# Mutational analysis of a nanobody designed against a DUF7718 protein

The starting design is a 123-residue nanobody modelled across a strand, a loop and a helix of a DUF7718 domain-containing protein from Natrialbaceae. All structures and binding effects described here come from prediction, not laboratory measurement.

Target sequence: MKRSFELSEYAGRPYHLVIRGEPDLTDPDEFAVTVYYNDPERGSSIPVARIDTDHGQSHLDKLFLEDAPKEWMDIDLWDAVDYLIDHHPEYARKHRDLTER

Starting design: QVQLVESGGGLAKPGGSLRLSCVATGTIFSIKLMGWYRQAPGKDRELVAEIVIGGTINYADSVKGRFTISRDDAKNAVYLQMSDLKSEDTAVYYCNIIFRETVGGTTRNVEYWGQGTRVTVSS

Predicted complex (target, then binder):
């Protein structure tokens, strides 16, 4: 199952959150929650951060960093959604700081 | 045991308004998500609106700008203000809540549904 949310803007850039879970979104065995924005110059979606259950454990990937280590978490889907909504302005700011030096 | 009590459905004319209410009763500790779905005859149940515990709201495109979801955490209630009603809004509306529950020492997110309230929009 899949679902999308619009998040608040950072510096004029709208952010989005997409979730998927199996078998459903109530208490899934496997899930992924991704924060992204659309880059009109590239015509593509740019992921900023994700929490997913790859390898049987929940973990955070800070995709705005190169080669960032996985941050392991004990978190379910809806807490992961709330976590990423709450932290996305910080991640957006850090991403722009890095791309602007 | 948790029960969801829906109210506020009924008959409306096109352009009219209705306010749906859903109150959750029982031992509820940690709500994660509250929302409204609807099902018209012969169609699949579809999301109308939902609100995550942190306050972020998602609306179906067909209701954006016409419907407003809100909640009252003190009452464990969720509301749907329906405005500018159209004939295509005719459906049974279901309240939906996901909350964290501990049963027999196991803690999980569980989903509860109301029995539905009928909304009919006709001229």
């Amino acid at each position: 199952m899949k679902r999308s949310f619009e998040l608040s803007e950072y510096a004029g850039r709208p952010y989005h959150l997409v979730i998927r879970g199996e078998p459903d979104l109530t208490d899934p065995d496997e899930f992924a929650v991704t924060v992204y924005y659309n880059d009109p110059e590239r015509g593509s979606s740019i992921p900023v951060a994700r929490i997913d259950t790859d390898h049987g454990q929940s973990h955070l990937d800070k995709l705005f960093l190169e080669d960032a280590p996985k941050e392991w978490m004990d978190i379910d889907l809806w807490d992961a959604v709330d976590y990423l909504i709450d932290h996305h302005p910080e991640y957006a700011r850090k991403h722009r700081d890095l791309t602007e030096r | 045991q948790v029960q969801l009590v829906e109210s506020g459905g009924g008959l409306a004319k096109p352009g009219g308004s209705l306010r749906l209410s859903c109150v959750a009763t029982g031992t509820i500790f940690s709500i994660k998500l509250m929302g409204w779905y609807r099902q018209a005859p012969g169609k699949d149940r579809e999301l109308v609106a939902e609100i995550v515990i942190g306050g972020t709201i998602n609306y179906a495109d067909s209701v954006k700008g016409r419907f407003t979801i809100s909640r009252d955490d003190a009452k464990n209630a969720v509301y749907l203000q329906m405005s500018d009603l159209k004939s295509e809004d005719t459906a049974v509306y279901y309240c939906n809540i996901i909350f964290r529950e501990t049963v027999g020492g196991t803690t999980r997110n569980v989903e509860y549904w109301g029995q539905g309230t009928r909304v009919t929009v006709s001229s």

Numbering is sequential along each chain, and all mutations are in the binder. At the target strand, binder Glu50, Val52, Thr56 and Asn58 of CDR2 surround target Phe5, while binder Tyr37 and Glu50 engage target Arg3. At the helix, binder Lys32, Leu33 and Ile98 cover target Trp78, and binder Lys32 and Arg100 form salt bridges with target Asp79 and Asp76, respectively. CDR3 also meets target loop residues Thr26 and Asp27. Each variant derives from, and is compared with, the working design, the best so far.

## p.Leu33Lys/p.Glu111Pro

This mutant looks like a large step backward in predicted binding. Binder Leu33 and Glu111 originally rest against target Trp78 and Thr26, respectively, but the variant cannot be placed reliably. Either a charge beside the indole ring or a proline constraining CDR3 could be responsible.

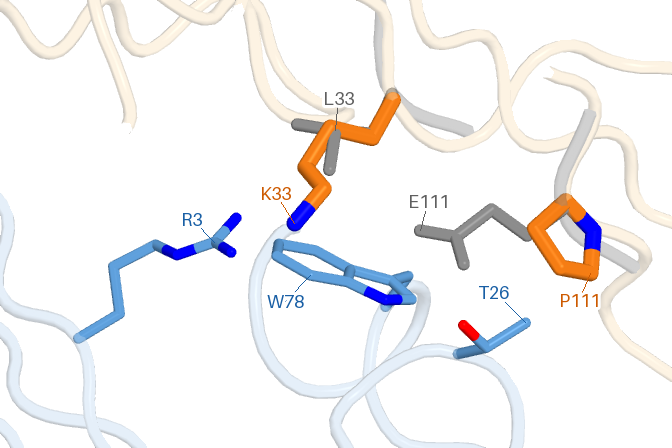
p.Leu33Lys/p.Glu111Pro is overlaid on the earlier pose, with old side chains gray, new ones orange, and target Arg3, Thr26 and Trp78 blue. In every panel, a dashed line is a polar contact in that particular model; some don't hold up in repeat predictions, and the text doesn't count them.

## p.Lys32His/p.Leu33Phe

The predicted effect of this pair on binding is strongly unfavorable. Both original CDR1 residues contact target Trp78, and no dependable binding mode remains. Histidine may fail to replace the salt bridge to target Asp79, and phenylalanine may crowd the indole.

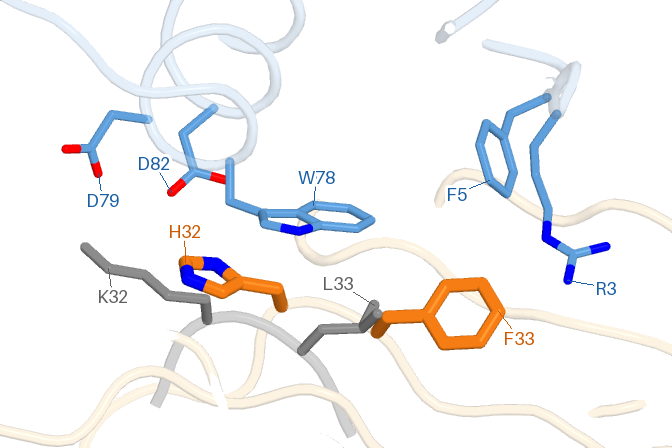
p.Lys32His/p.Leu33Phe is shown with target Arg3, Phe5, Trp78, Asp79 and Asp82.

## p.Leu33Val/p.Glu50Asp

Following these mutations, computed binding is greatly reduced. Both shorten a side chain while preserving its character, so binder residue 33 may fall short of target Trp78, and residue 50 of target Arg3 and Phe5. The modelled complex is too uncertain to confirm either possibility.

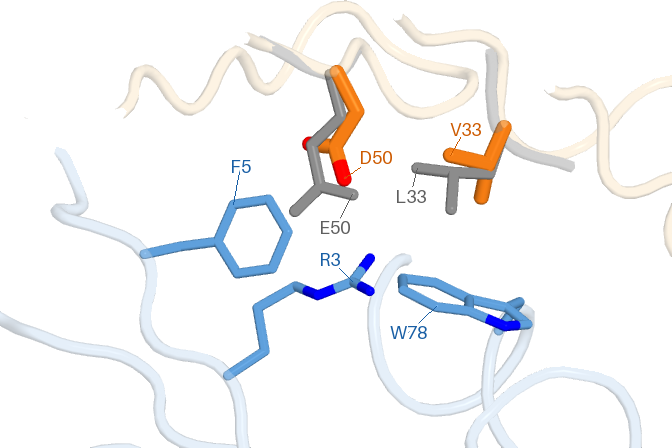
p.Leu33Val/p.Glu50Asp is overlaid on the earlier pose near target Arg3, Phe5 and Trp78.

## p.Asn58Tyr/p.Val110Ile

With this pair, the binder is expected to grip the target far less well. Binder Asn58 originally hydrogen-bonds to the backbone of target Ser4 and lies against Phe5, whereas binder Val110 only grazes target Thr26. Tyrosine may disrupt that bond, although the variant's placement is unresolved and neither mutation is isolated.

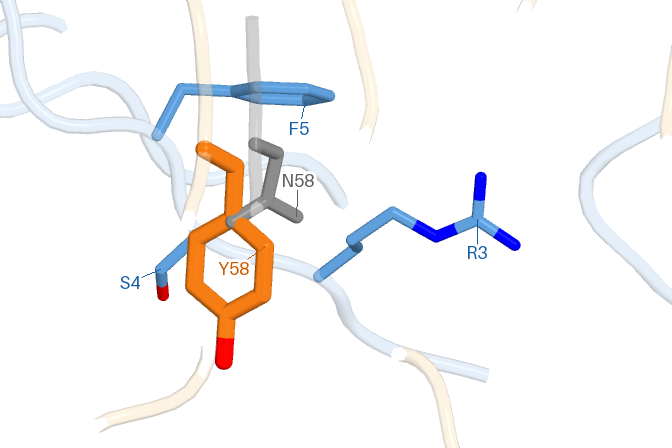
p.Asn58Tyr is shown with target Arg3, Ser4 and Phe5.

## p.Ile53Pro

This mutant looks essentially neutral in the prediction. Proline sits against target Asp82, which binder Ile53 only brushes. The closer contact brings no evident benefit, and isoleucine is retained.

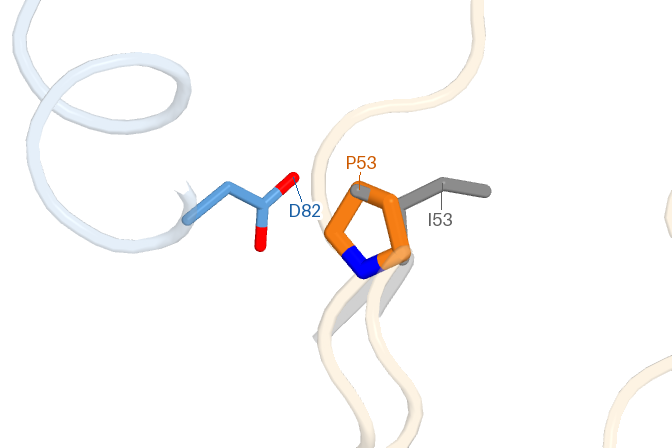
p.Ile53Pro is shown beside target Asp82.

## p.Gly54Lys/p.Ile98Asn

The computed effect on binding is highly unfavorable. Binder Gly54 originally skims target Asp82, and binder Ile98 lies against target Trp78; the variant has no trustworthy placement. Asparagine may remove useful nonpolar cover from the indole, or losing glycine may strain CDR2.

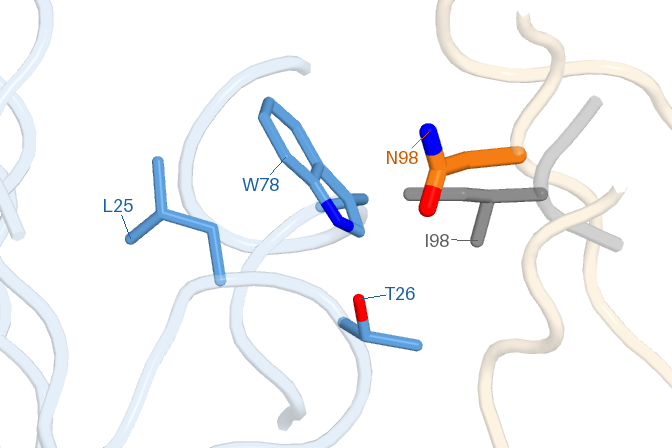
p.Ile98Asn is shown with target Leu25, Thr26 and Trp78.

## p.Val110Ala

Following this mutation, predicted binding is about the same. Valine and alanine both make only marginal contact with target Thr26, suggesting that this binder side chain contributes little. The mutation is not carried forward.

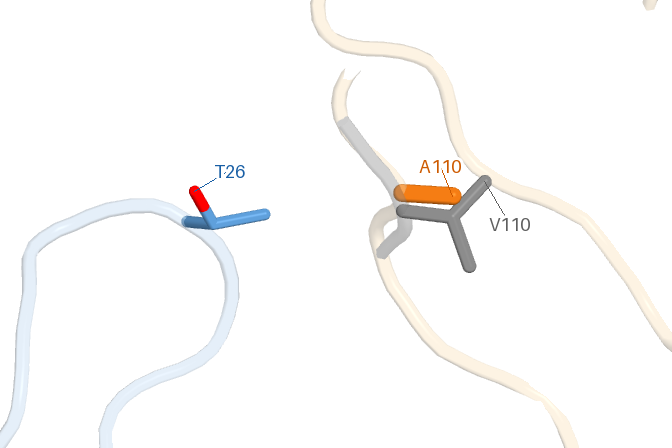
p.Val110Ala is shown beside target Thr26.

## p.Ile98Tyr/p.Asn109Phe

With these mutations, the modelled hold on the target is much weaker. Binder Ile98 originally contacts target Trp78, while binder Asn109 meets target Asp27 and hydrogen-bonds to Asp76. The aromatic replacements may overcrowd this region, but their contacts cannot be assigned confidently.

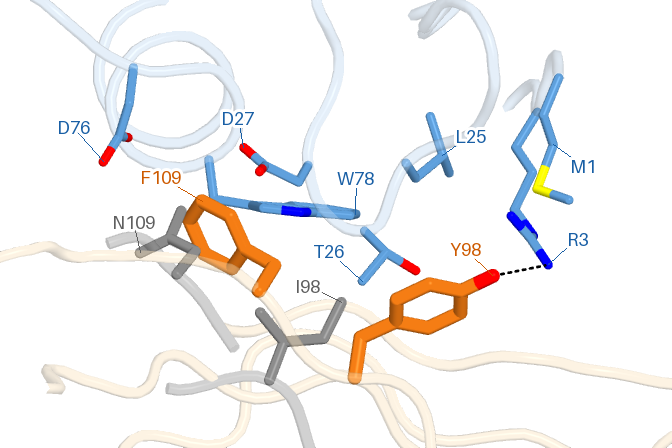
p.Ile98Tyr/p.Asn109Phe is shown with target residues including Leu25, Thr26, Asp27, Asp76 and Trp78.

## p.Asn58Asp/p.Asn109Met

This mutant looks like a major setback for predicted binding. It replaces the binder asparagines that hydrogen-bond to target Ser4 and Asp76, and no reliable complex emerges. Neither new side chain normally donates a hydrogen bond, which may contribute.

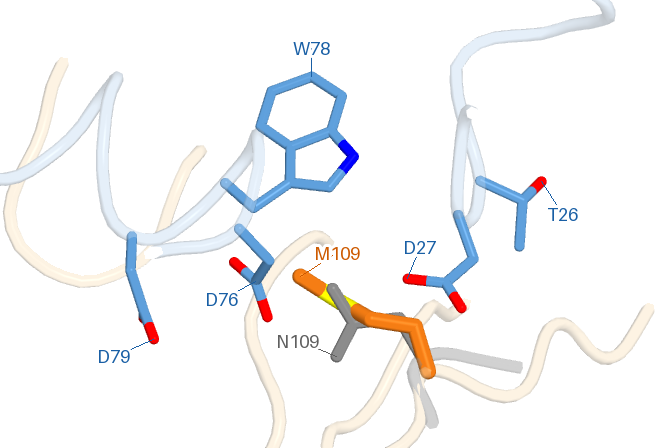
p.Asn109Met is overlaid on the earlier pose near target Thr26, Asp27, Asp76, Trp78 and Asp79.

## p.Arg108Gly/p.Asn109Asp

The expected effect on binding is unfavorable. Binder Arg108 originally just reaches target Asp27, and binder Asn109 contacts both target Asp27 and Asp76. The variant's position is uncertain, but removing a positive charge and adding a negative one near these carboxylates plausibly causes repulsion.

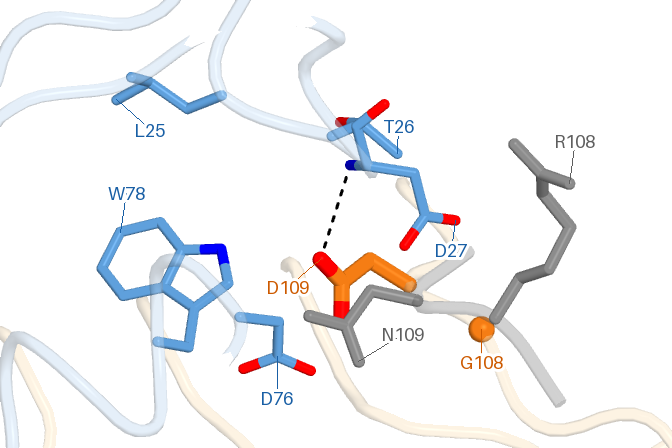
p.Arg108Gly/p.Asn109Asp is shown with target Leu25, Thr26, Asp27, Asp76 and Trp78.

## p.Ile57Lys/p.Asn109His

Following these mutations, predicted binding is enhanced, and the variant replaces the start as the working design. Binder His109 gives up asparagine's hydrogen bond to target Asp76 but nestles against target Thr26, Asp27 and Trp78, forming backbone and side-chain hydrogen bonds with Asp27. Binder residue 57 stays peripheral, grazing target Glu6 instead of Phe5.

Elsewhere, binder Lys32 switches its salt bridge from target Asp79 to Asp82, and binder Thr56 trades target Ile85 for Leu7. The contacts suggest a role for histidine, although this variant cannot separate the mutations.

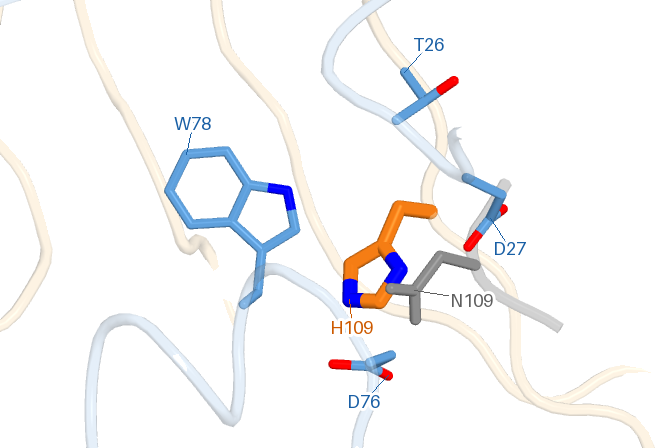
p.Asn109His is shown with target Thr26, Asp27, Asp76 and Trp78.

## p.His109Leu

With this mutation, the binder is predicted to grip less well. Leucine still touches target Thr26 and Asp27, keeps the backbone hydrogen bond and reaches Asp76, but loses the Trp78 contact and the side-chain bond to Asp27. Among other shifts, binder Lys32 returns to target Asp79 and binder Val52 leaves target Phe5. Histidine, which is retained, apparently suits this site by combining a flat ring with hydrogen bonding.

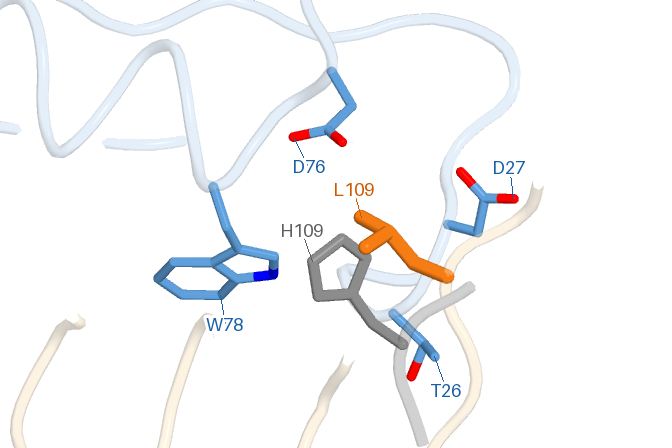
p.His109Leu is shown with target Thr26, Asp27, Asp76 and Trp78.

## p.Glu50Leu/p.Val52Ile

This mutant looks like an improvement in computed binding and becomes the working design. Beforehand, binder Glu50 and Val52 both contact target Phe5, and the initial salt bridge to target Arg3 is already absent. Both replacements keep Phe5, with Leu50 adding target Arg3 and Ile52 adding target Ile85. Together they probably provide a better nonpolar cover for the strand and neighbouring helix.

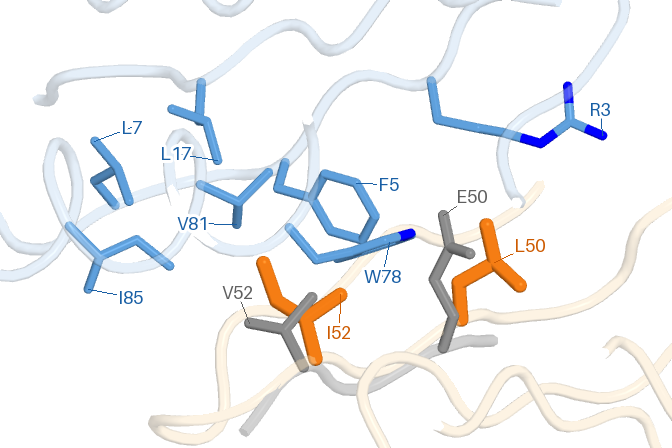
p.Glu50Leu/p.Val52Ile is shown with target residues including Arg3, Phe5, Trp78, Val81 and Ile85.

## p.Thr56Val

The predicted effect on binding is favorable, and the mutation joins the working design. Threonine's consistent partner is target Phe5, whereas valine contacts target Phe5, Leu7 and Ile85 together. Replacing a hydroxyl with a methyl group barely alters size, so the gain probably reflects a better match to this hydrophobic patch. Binder Ile53 also settles against target Asp82, while binder Leu33 loses a contact with target Phe5.

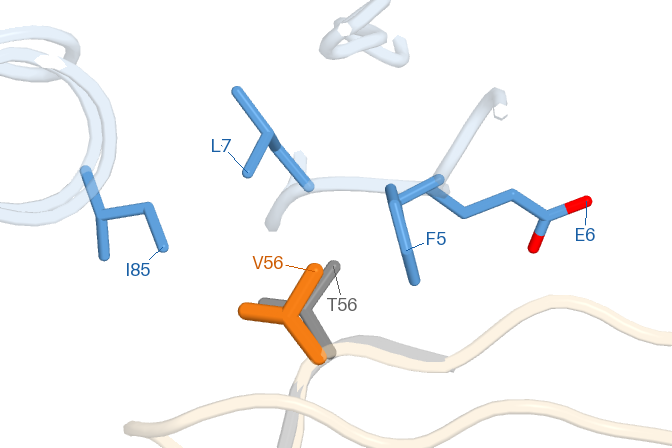
p.Thr56Val is shown with target Phe5, Glu6, Leu7 and Ile85.

## p.Lys32Tyr

Following this mutation, modelled binding is reduced. Tyrosine preserves contact with target Trp78 but cannot reproduce lysine's salt bridge to target Asp82. Positive charge therefore appears useful beside this acidic helix.

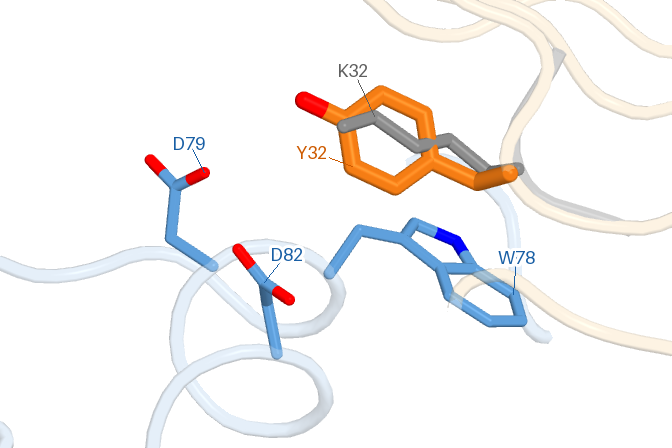
p.Lys32Tyr is shown with target Trp78, Asp79 and Asp82.

## p.Lys32Ile/p.Thr107Ala

With this pair, the expected grip is far weaker. Binder Ile32 keeps target Trp78 but lacks the salt bridge to Asp82, and binder Ala107 loses threonine's faint contact with target Asp76. Binder Ile52 and Ile98 also disengage from target Ile85 and Trp78, respectively. This wider loosening may explain the size of the decline.

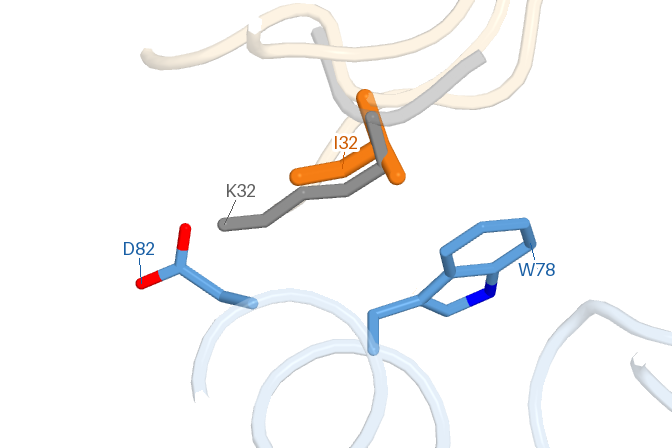
p.Lys32Ile is shown with target Trp78 and Asp82.

## p.Ile52Val/p.His109Arg

This mutant looks like a large loss in predicted binding. In the working design, binder Ile52 spans target Phe5, Trp78 and Ile85, while binder His109 links target Thr26, Asp27 and Trp78. No credible arrangement is obtained for the variant. Valine may underfill its site, and arginine may fit poorly despite the nearby acidic residues.

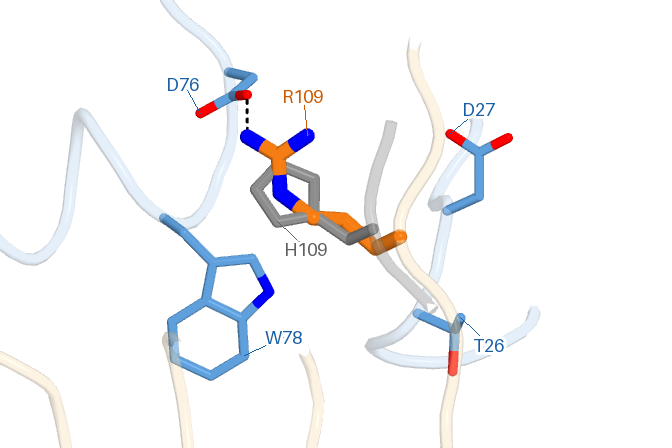
p.His109Arg is shown with target Thr26, Asp27, Asp76 and Trp78.

## Final design: p.Glu50Leu/p.Val52Ile/p.Thr56Val/p.Ile57Lys/p.Asn109His

The best design carries these five mutations. Its predicted binding is far better than that of the start, and its interface is modelled with confidence.

Final sequence: QVQLVESGGGLAKPGGSLRLSCVATGTIFSIKLMGWYRQAPGKDRELVALIIIGGVKNYADSVKGRFTISRDDAKNAVYLQMSDLKSEDTAVYYCNIIFRETVGGTTRHVEYWGQGTRVTVSS

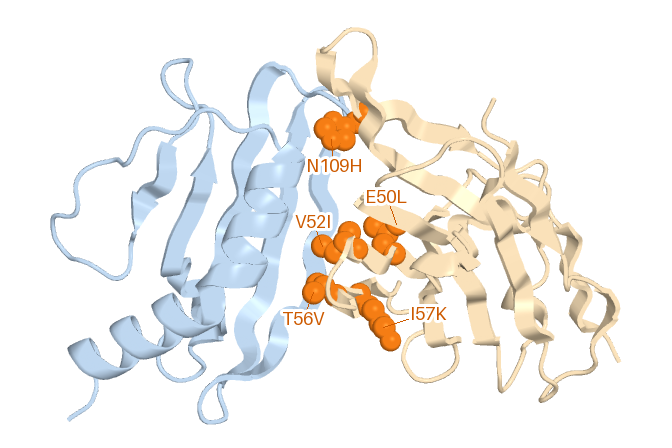
The final complex shows the target in pale blue and the binder in pale orange, with side chains that differ from the start as orange spheres.

## What the target favors

The predictions favor aliphatic side chains around target Phe5, Leu7 and Ile85, supplied by binder Leu50, Ile52 and Val56. Hydrogen bonds border this patch: binder Tyr37 bonds to target Arg3, binder Asn58 to the backbone of target Ser4, and the backbone of binder Lys57 to that of target Glu6.

Around target Trp78, they favor binder Leu33 and Ile98, together with His109, which also hydrogen-bonds to target Asp27. Positive side chains complement the nearby acids, with binder Lys32 meeting target Asp82 and binder Arg100 meeting target Asp76 and Asp79. Binder positions 53 and 110 tolerate proline and alanine, respectively, in the starting design, without benefit.

The clearest changes to avoid are removing the charge at binder position 32 and replacing His109 with a nonpolar residue such as leucine. The predictions also discourage altering size or polarity at binder positions 33 and 98, replacing Asn58, and adding negative charge near target Asp27, although that evidence comes only from paired mutations.